Student: The nanobody covers a patch of strands and flanking loops on a Lacticaseibacillus minor capsid protein, where nonpolar and charged side chains mingle.

The target sequence is: MAKDVRPIPMRALVDSIEVIEHQSATSTDNLGEPVRHRFERVLVQPVDKRQVTGGAGDSAQLQHIGNTLVFIDAINSVNVDGYSVKLGDKVEYGGVTRQVIQIDALKAWLPTPHHWEVWLQ

The starting nanobody is: QVQLVESGGGLVQPGGSLRLSCAASGFTFSDYAMIWVRQAPGKGPEWIAYINKYGNTLRDDSTKGRFTISRDNAKNTLYLQMTSLKPEDTALYYCARLDPSGGEIEYRGPGTQVTVSS

Structure prediction before any mutation:
Amino acid sequence: MAKDVRPIPMRALVDSIEVIEHQSATSTDNLGEPVRHRFERVLVQPVDKRQVTGGAGDSAQLQHIGNTLVFIDAINSVNVDGYSVKLGDKVEYGGVTRQVIQIDALKAWLPTPHHWEVWLQ
Amino acid sequence: QVQLVESGGGLVQPGGSLRLSCAASGFTFSDYAMIWVRQAPGKGPEWIAYINKYGNTLRDDSTKGRFTISRDNAKNTLYLQMTSLKPEDTALYYCARLDPSGGEIEYRGPGTQVTVSS
């Protein structure tokens, strides 16, 4: 039987976030209160932009990486209500709200994602 | 043509150190996340270190902080610094390229053998 690469260890997944769903202009009944989705056992890291100096153009590349990265593990993270994060959503962490600007699904040996990387600005 | 070539393995005594290198060619190295994977005889592959294209790393709890992944995008090279090596670290170590667009691991090197024995 094929084994996937091990999940991100629980000791690394020390953070929780609230994902605030991007509201469509056409059909929300939640005037003033956007829908919120809790994710637990995630990892939040600052982005070190100095690491991109060797590989890309300066200003255009940096606009797409944001300042904050969230790791969501497919096995060990807790997605409380099953919501999938989407571009344009916002993430609240540590009292600060940032916008989701990029989502990468990372696969290892199996066709399903091992984890997701959610890039915030 | 995508190529990944590992080096730096060998026979080392317990407590020793090794630095593994993975030389990348045939693609824009700085655009890709990379991993180190090890495979010991009779065991499945084990993800031991991960670095994304911007240098963020996942902490390696399974090796208790003894292994450090890094990259030098100017040299198209991925590294694994291994310290305090133990016999259970004996394995074939290889690097692999991850596709951030949701692709699979399709490119990996042939690996370099690390043997920790007294």

How should I read the results?

Tutor: Every structure and binding effect here is computed, not measured. Each mutant is made from the best design so far, the baseline, and compared with it. Numbering runs sequentially along each chain, without an antibody scheme.

Student: In the binder's CDR2, N52 grazes target L69, E117 and W119. What does N52→F do?

Tutor: It is computed to be unfavorable, and the binder cannot be placed reliably. A phenyl ring may be too bulky or nonpolar beside that glutamate.

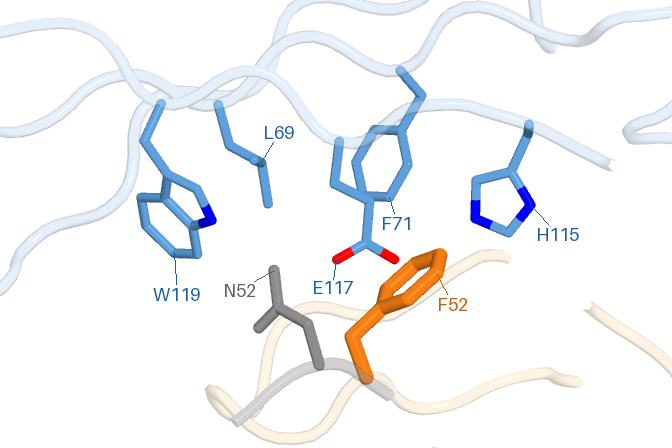
N52→F near target L69, F71, H115, E117 and W119, with the old side chain gray, the new one orange and target residues blue. The close-ups each come from a single predicted structure, whose polar contacts are dashed; the text follows the consensus of the predictions, so the two can differ.

Student: And D99→L in CDR3, where the aspartate brushes target A105?

Tutor: The predicted effect is negative, with no dependable pose. So faint a contact doesn't explain why.

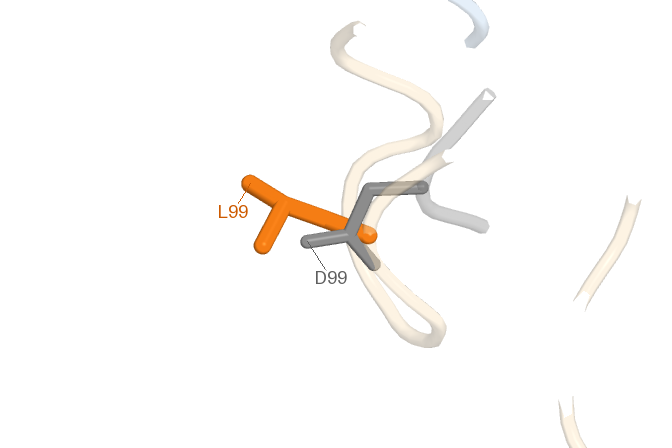
D99→L, with no target residue close enough to draw.

Student: Y50 in CDR2 rests against target F71, H115 and E117, hydrogen-bonding to E117. What about Y50→T?

Tutor: It scores below the baseline, and its placement is uncertain. Threonine keeps a hydroxyl but probably lacks the reach.

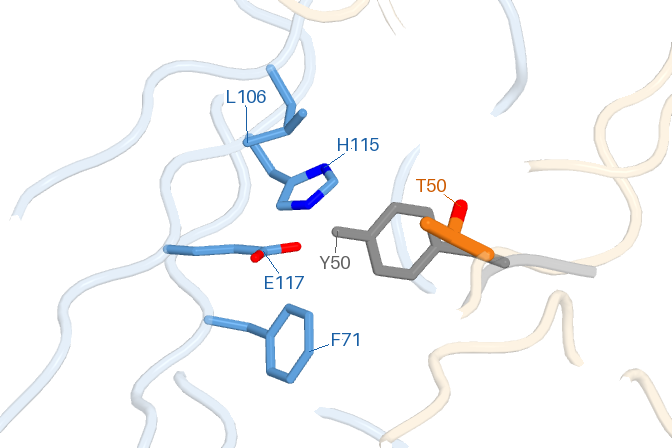
Y50→T laid onto the baseline pose, near target F71, L106, H115 and E117.

Student: What if Y50→D replaces that same ring?

Tutor: That is expected to reduce affinity, and no clear pose emerges. Aspartate removes the aromatic surface and may repel target E117.

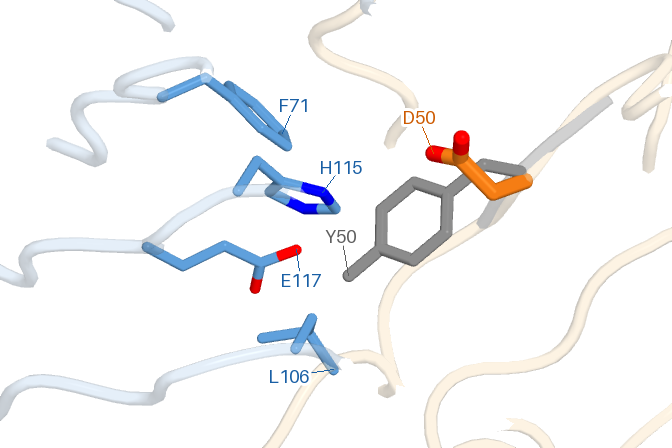
Y50→D laid onto the baseline pose, near target F71, L106, H115 and E117.

Student: G103 in CDR3 just reaches target K107. How does G103→W fare?

Tutor: It scores below the baseline, leaving the docking unresolved. The loop may need glycine's flexibility or lack room for an indole.

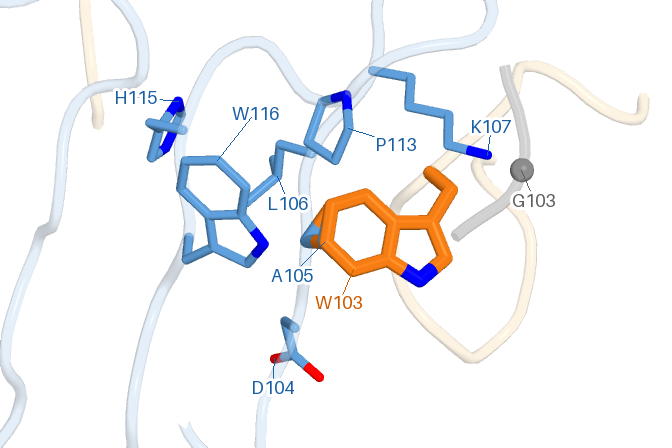
G103→W near target D104, A105, L106, K107 and H115.

Student: L58 in CDR2 lies against target I8 and F71, while L98 in CDR3 skims target L106 and K107. What about L58→D with L98→A?

Tutor: The pair is computed to be unfavorable, without a trustworthy pose. Putting charge against nonpolar residues is plausibly costly, but either mutation could be responsible.

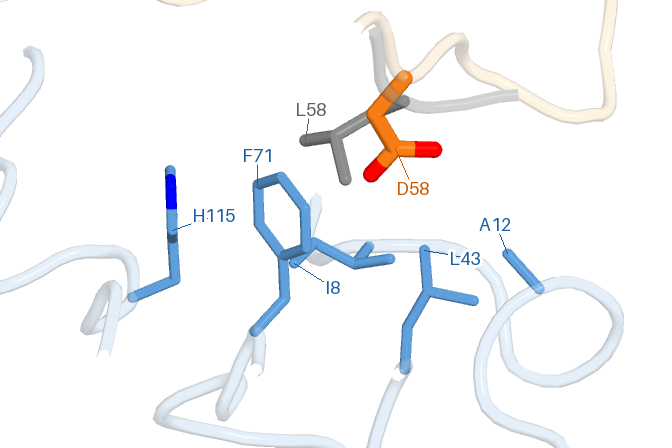
L58→D laid onto the baseline pose, near target I8, L43 and F71.

Student: I105 in CDR3 leans on target A108 and W109. What happens with I105→L?

Tutor: The predicted effect is positive, and this becomes the baseline. Leucine keeps the same partners. Elsewhere, binder I51 and T57 now meet target Q51, binder N56 gains a hydrogen bond to the backbone of target D48, and binder Y54 leaves target V52. Different branching may let the interface settle differently.

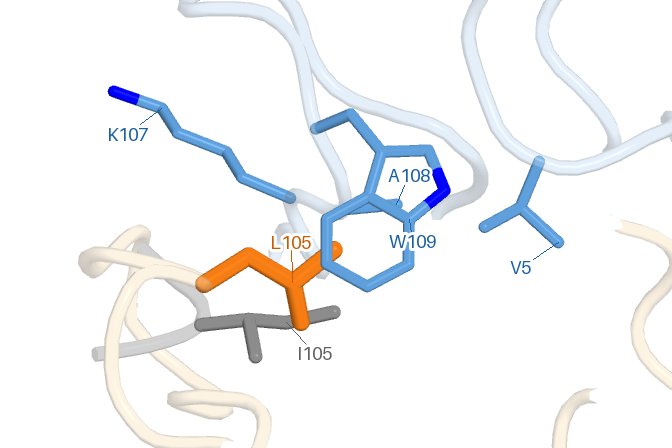
I105→L near target V5, K107, A108 and W109.

Student: A33 in CDR1 lightly contacts target L106, and binder L98 now sits against target A108. How about A33→G with L98→T?

Tutor: That mutant scores far below the baseline and has no reliable placement. Both mutations remove nonpolar surface, which may matter here, though their effects cannot be separated.

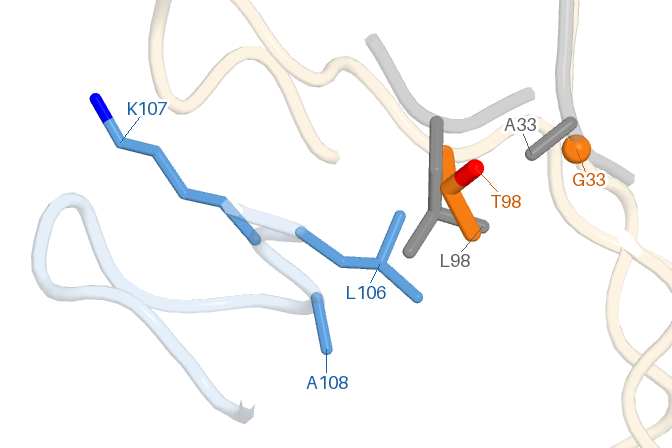
A33→G and L98→T near target L106, K107 and A108.

Student: N56 in CDR2 touches target L69 and hydrogen-bonds to target Q45 and the backbone of P46 and D48. P100 in CDR3 rests on target D104. What do N56→A and P100→K do together?

Tutor: They are expected to enhance affinity, and both carry forward. The pose shifts, with A56 against target W119 and K100 just brushing target A105 and K107. Binder W47 and L58 gain contact with target H114 and L43, respectively, while binder V37, I51 and N52 lose their respective packing on target W109, Q51 and W119. The new fit may outweigh the lost hydrogen bonds, but neither mutation can be credited alone.

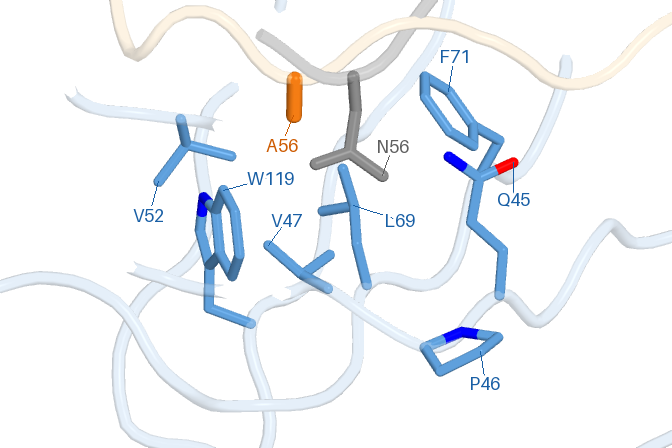
N56→A near target Q45, P46, L69 and W119.

Student: R59 in CDR2 lies against target Q45 and hydrogen-bonds to it through its own backbone. What about R59→Y?

Tutor: The predicted effect is strongly negative, and the pose becomes doubtful. Tyrosine could make the same backbone bond, so the cause may be its shape or the lost charge.

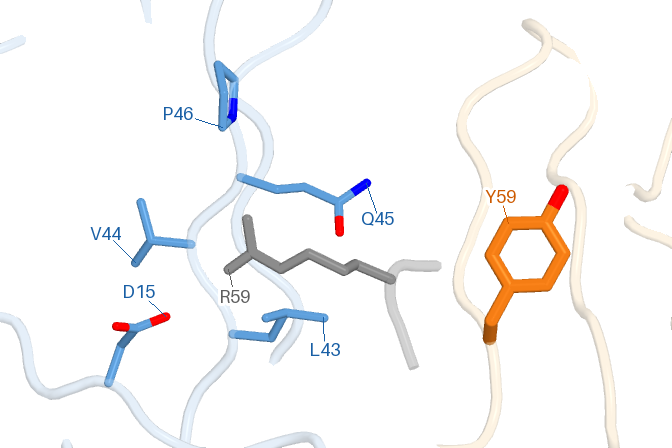
R59→Y laid onto the baseline pose, near target D15, L43, V44, Q45 and P46.

Student: Y54 in CDR2 nestles against target I65 and W119. And Y54→I?

Tutor: It is computed to be highly unfavorable, with no convincing pose. Isoleucine is hydrophobic, but probably cannot replace a broad ring against tryptophan.

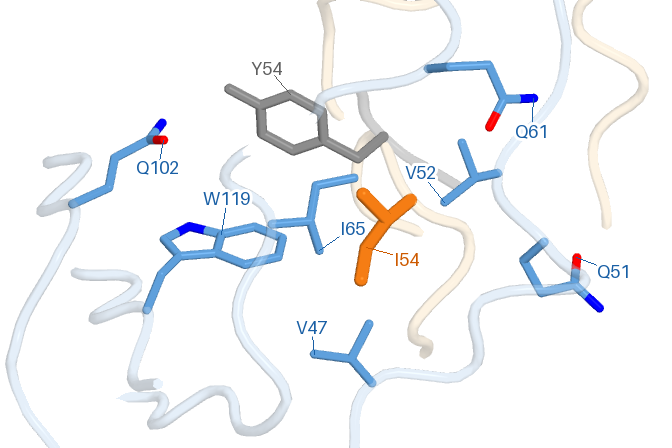
Y54→I near target V52, Q61, I65 and W119.

Student: Binder K100 has only glancing contact with target A105 and K107. What does K100→E do?

Tutor: It scores above the baseline and replaces it. E100 packs against target D104 despite their like charges. Binder P45, L98 and R108 gain contact with target R6, L106 and W109, respectively. The local chemistry doesn't explain the result, so the benefit may lie in those other contacts.

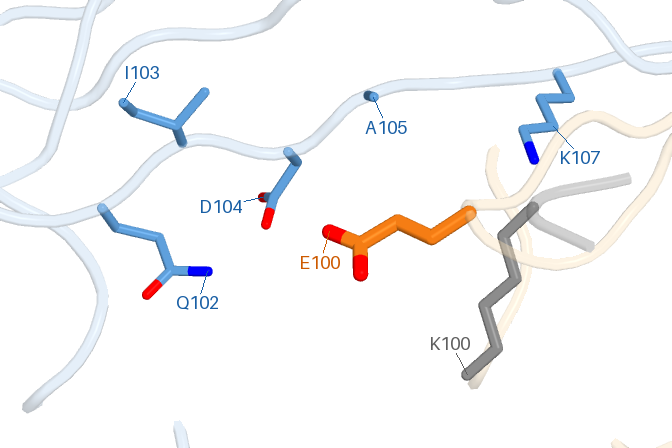
K100→E near target Q102, I103, D104, A105 and K107.

Student: Binder L58 now sits among target I8, L43 and F71. How does L58→Q fare?

Tutor: It is expected to reduce affinity sharply, and the docking is uncertain. A polar amide likely suits this greasy patch poorly.

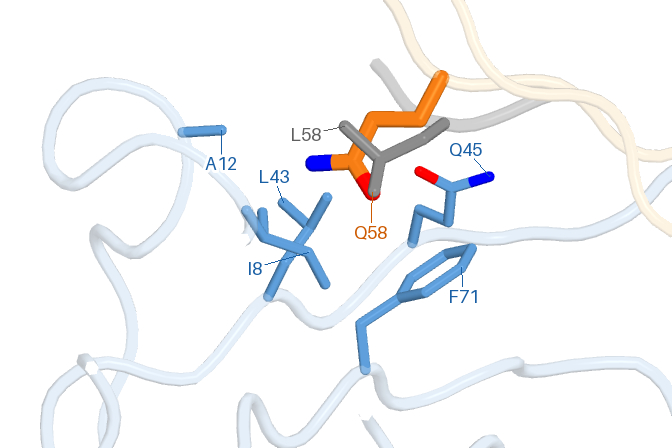
L58→Q laid onto the baseline pose, near target I8, L43 and F71.

Student: Binder Y50 still touches target F71, H115 and E117, and now hydrogen-bonds to both H115 and E117. What about Y50→F?

Tutor: It scores far below the baseline, without a credible pose. Only the hydroxyl is removed, which suggests that its hydrogen bonds are important.

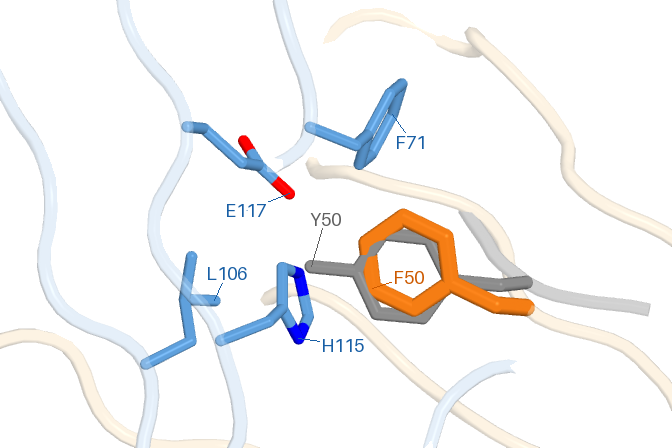
Y50→F near target F71, L106, H115 and E117.

Student: Binder E100 lies against target D104, acid beside acid. What happens with E100→R?

Tutor: The predicted effect is negative, so glutamate stays. Arginine forms a salt bridge with target D104 and a hydrogen bond to the backbone of target I103, and binder Y94 gains contact with target W109. However, binder P45 loses its packing and backbone hydrogen bond with target R6. That distant loss may outweigh the local gain.

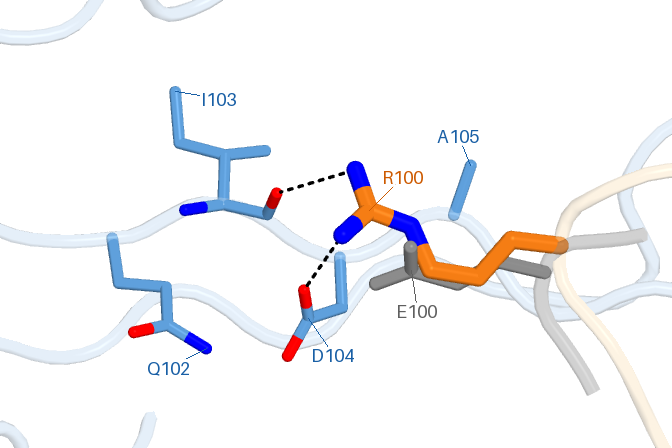
E100→R near target Q102, I103, D104 and A105.

Student: And L58→F, at the binder leucine touching target I8, L43 and F71?

Tutor: It is computed to be very unfavorable, and no firm placement emerges. Since both glutamine and phenylalanine do poorly, the patch probably selects for shape as well as nonpolar character.

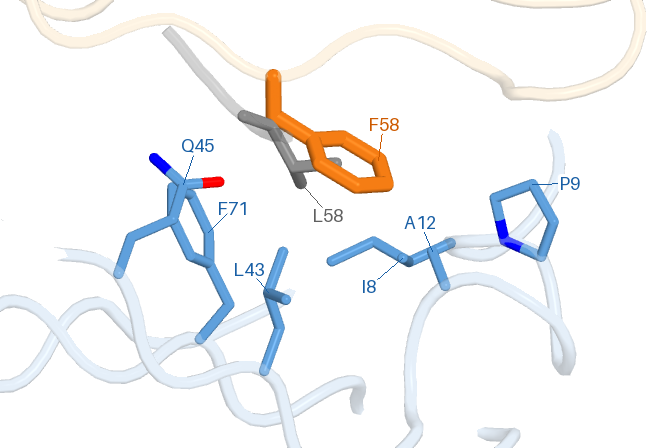
L58→F near target I8, P9, A12, L43 and F71.

Student: What about Y50→M, replacing the binder ring that meets target F71, H115 and E117?

Tutor: It is expected to reduce affinity greatly, with the pose left unresolved. Methionine offers neither ring nor hydroxyl, and the substitutions here together suggest that both are needed.

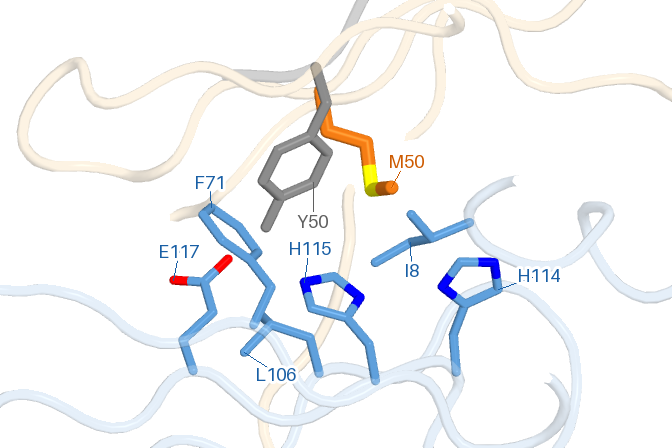
Y50→M near target F71, L106, H114, H115 and E117.

Student: Which design comes out best overall?

Tutor: The one carrying N56→A, P100→E (by way of lysine) and I105→L. It scores far above the start, and its interface is predicted with confidence.

Its sequence is: QVQLVESGGGLVQPGGSLRLSCAASGFTFSDYAMIWVRQAPGKGPEWIAYINKYGATLRDDSTKGRFTISRDNAKNTLYLQMTSLKPEDTALYYCARLDESGGELEYRGPGTQVTVSS

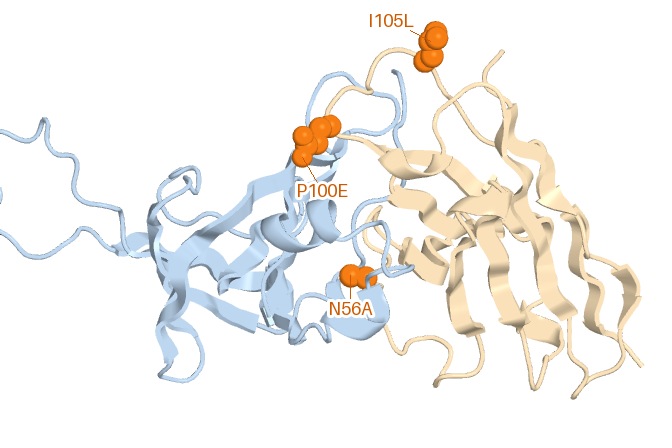
The final complex, with the target pale blue, the binder pale orange and side chains that differ from the start as orange spheres.

Student: So what does this target want from a binder?

Tutor: The predictions favor a core built on CDR2. That means tyrosine at 50, packing on target F71 and hydrogen-bonding to target H115 and E117; leucine at 58 against target I8, L43 and F71; and a ring like tyrosine's at 54 beside target I65 and W119. They also favor keeping the binder's small polar N52, which bonds to target E117, and its R59 against target Q45.

Around that core, framework P45 and W47 cover target R6 through P9, and framework D60 pairs with target R11. In CDR3, L98 packs along target L106 to A108, while D99 and G103 make backbone hydrogen bonds to the target. Alanine at 56, glutamate at 100 and leucine at 105 are the preferred combination.

The predictions argue against trimming the tyrosine at 50, putting polar or aromatic side chains at 58, or adding rings at 52, 59 or 103. They also caution against choosing position 100 by charge pairing alone, since a modelled salt bridge can come with a poorer interface overall.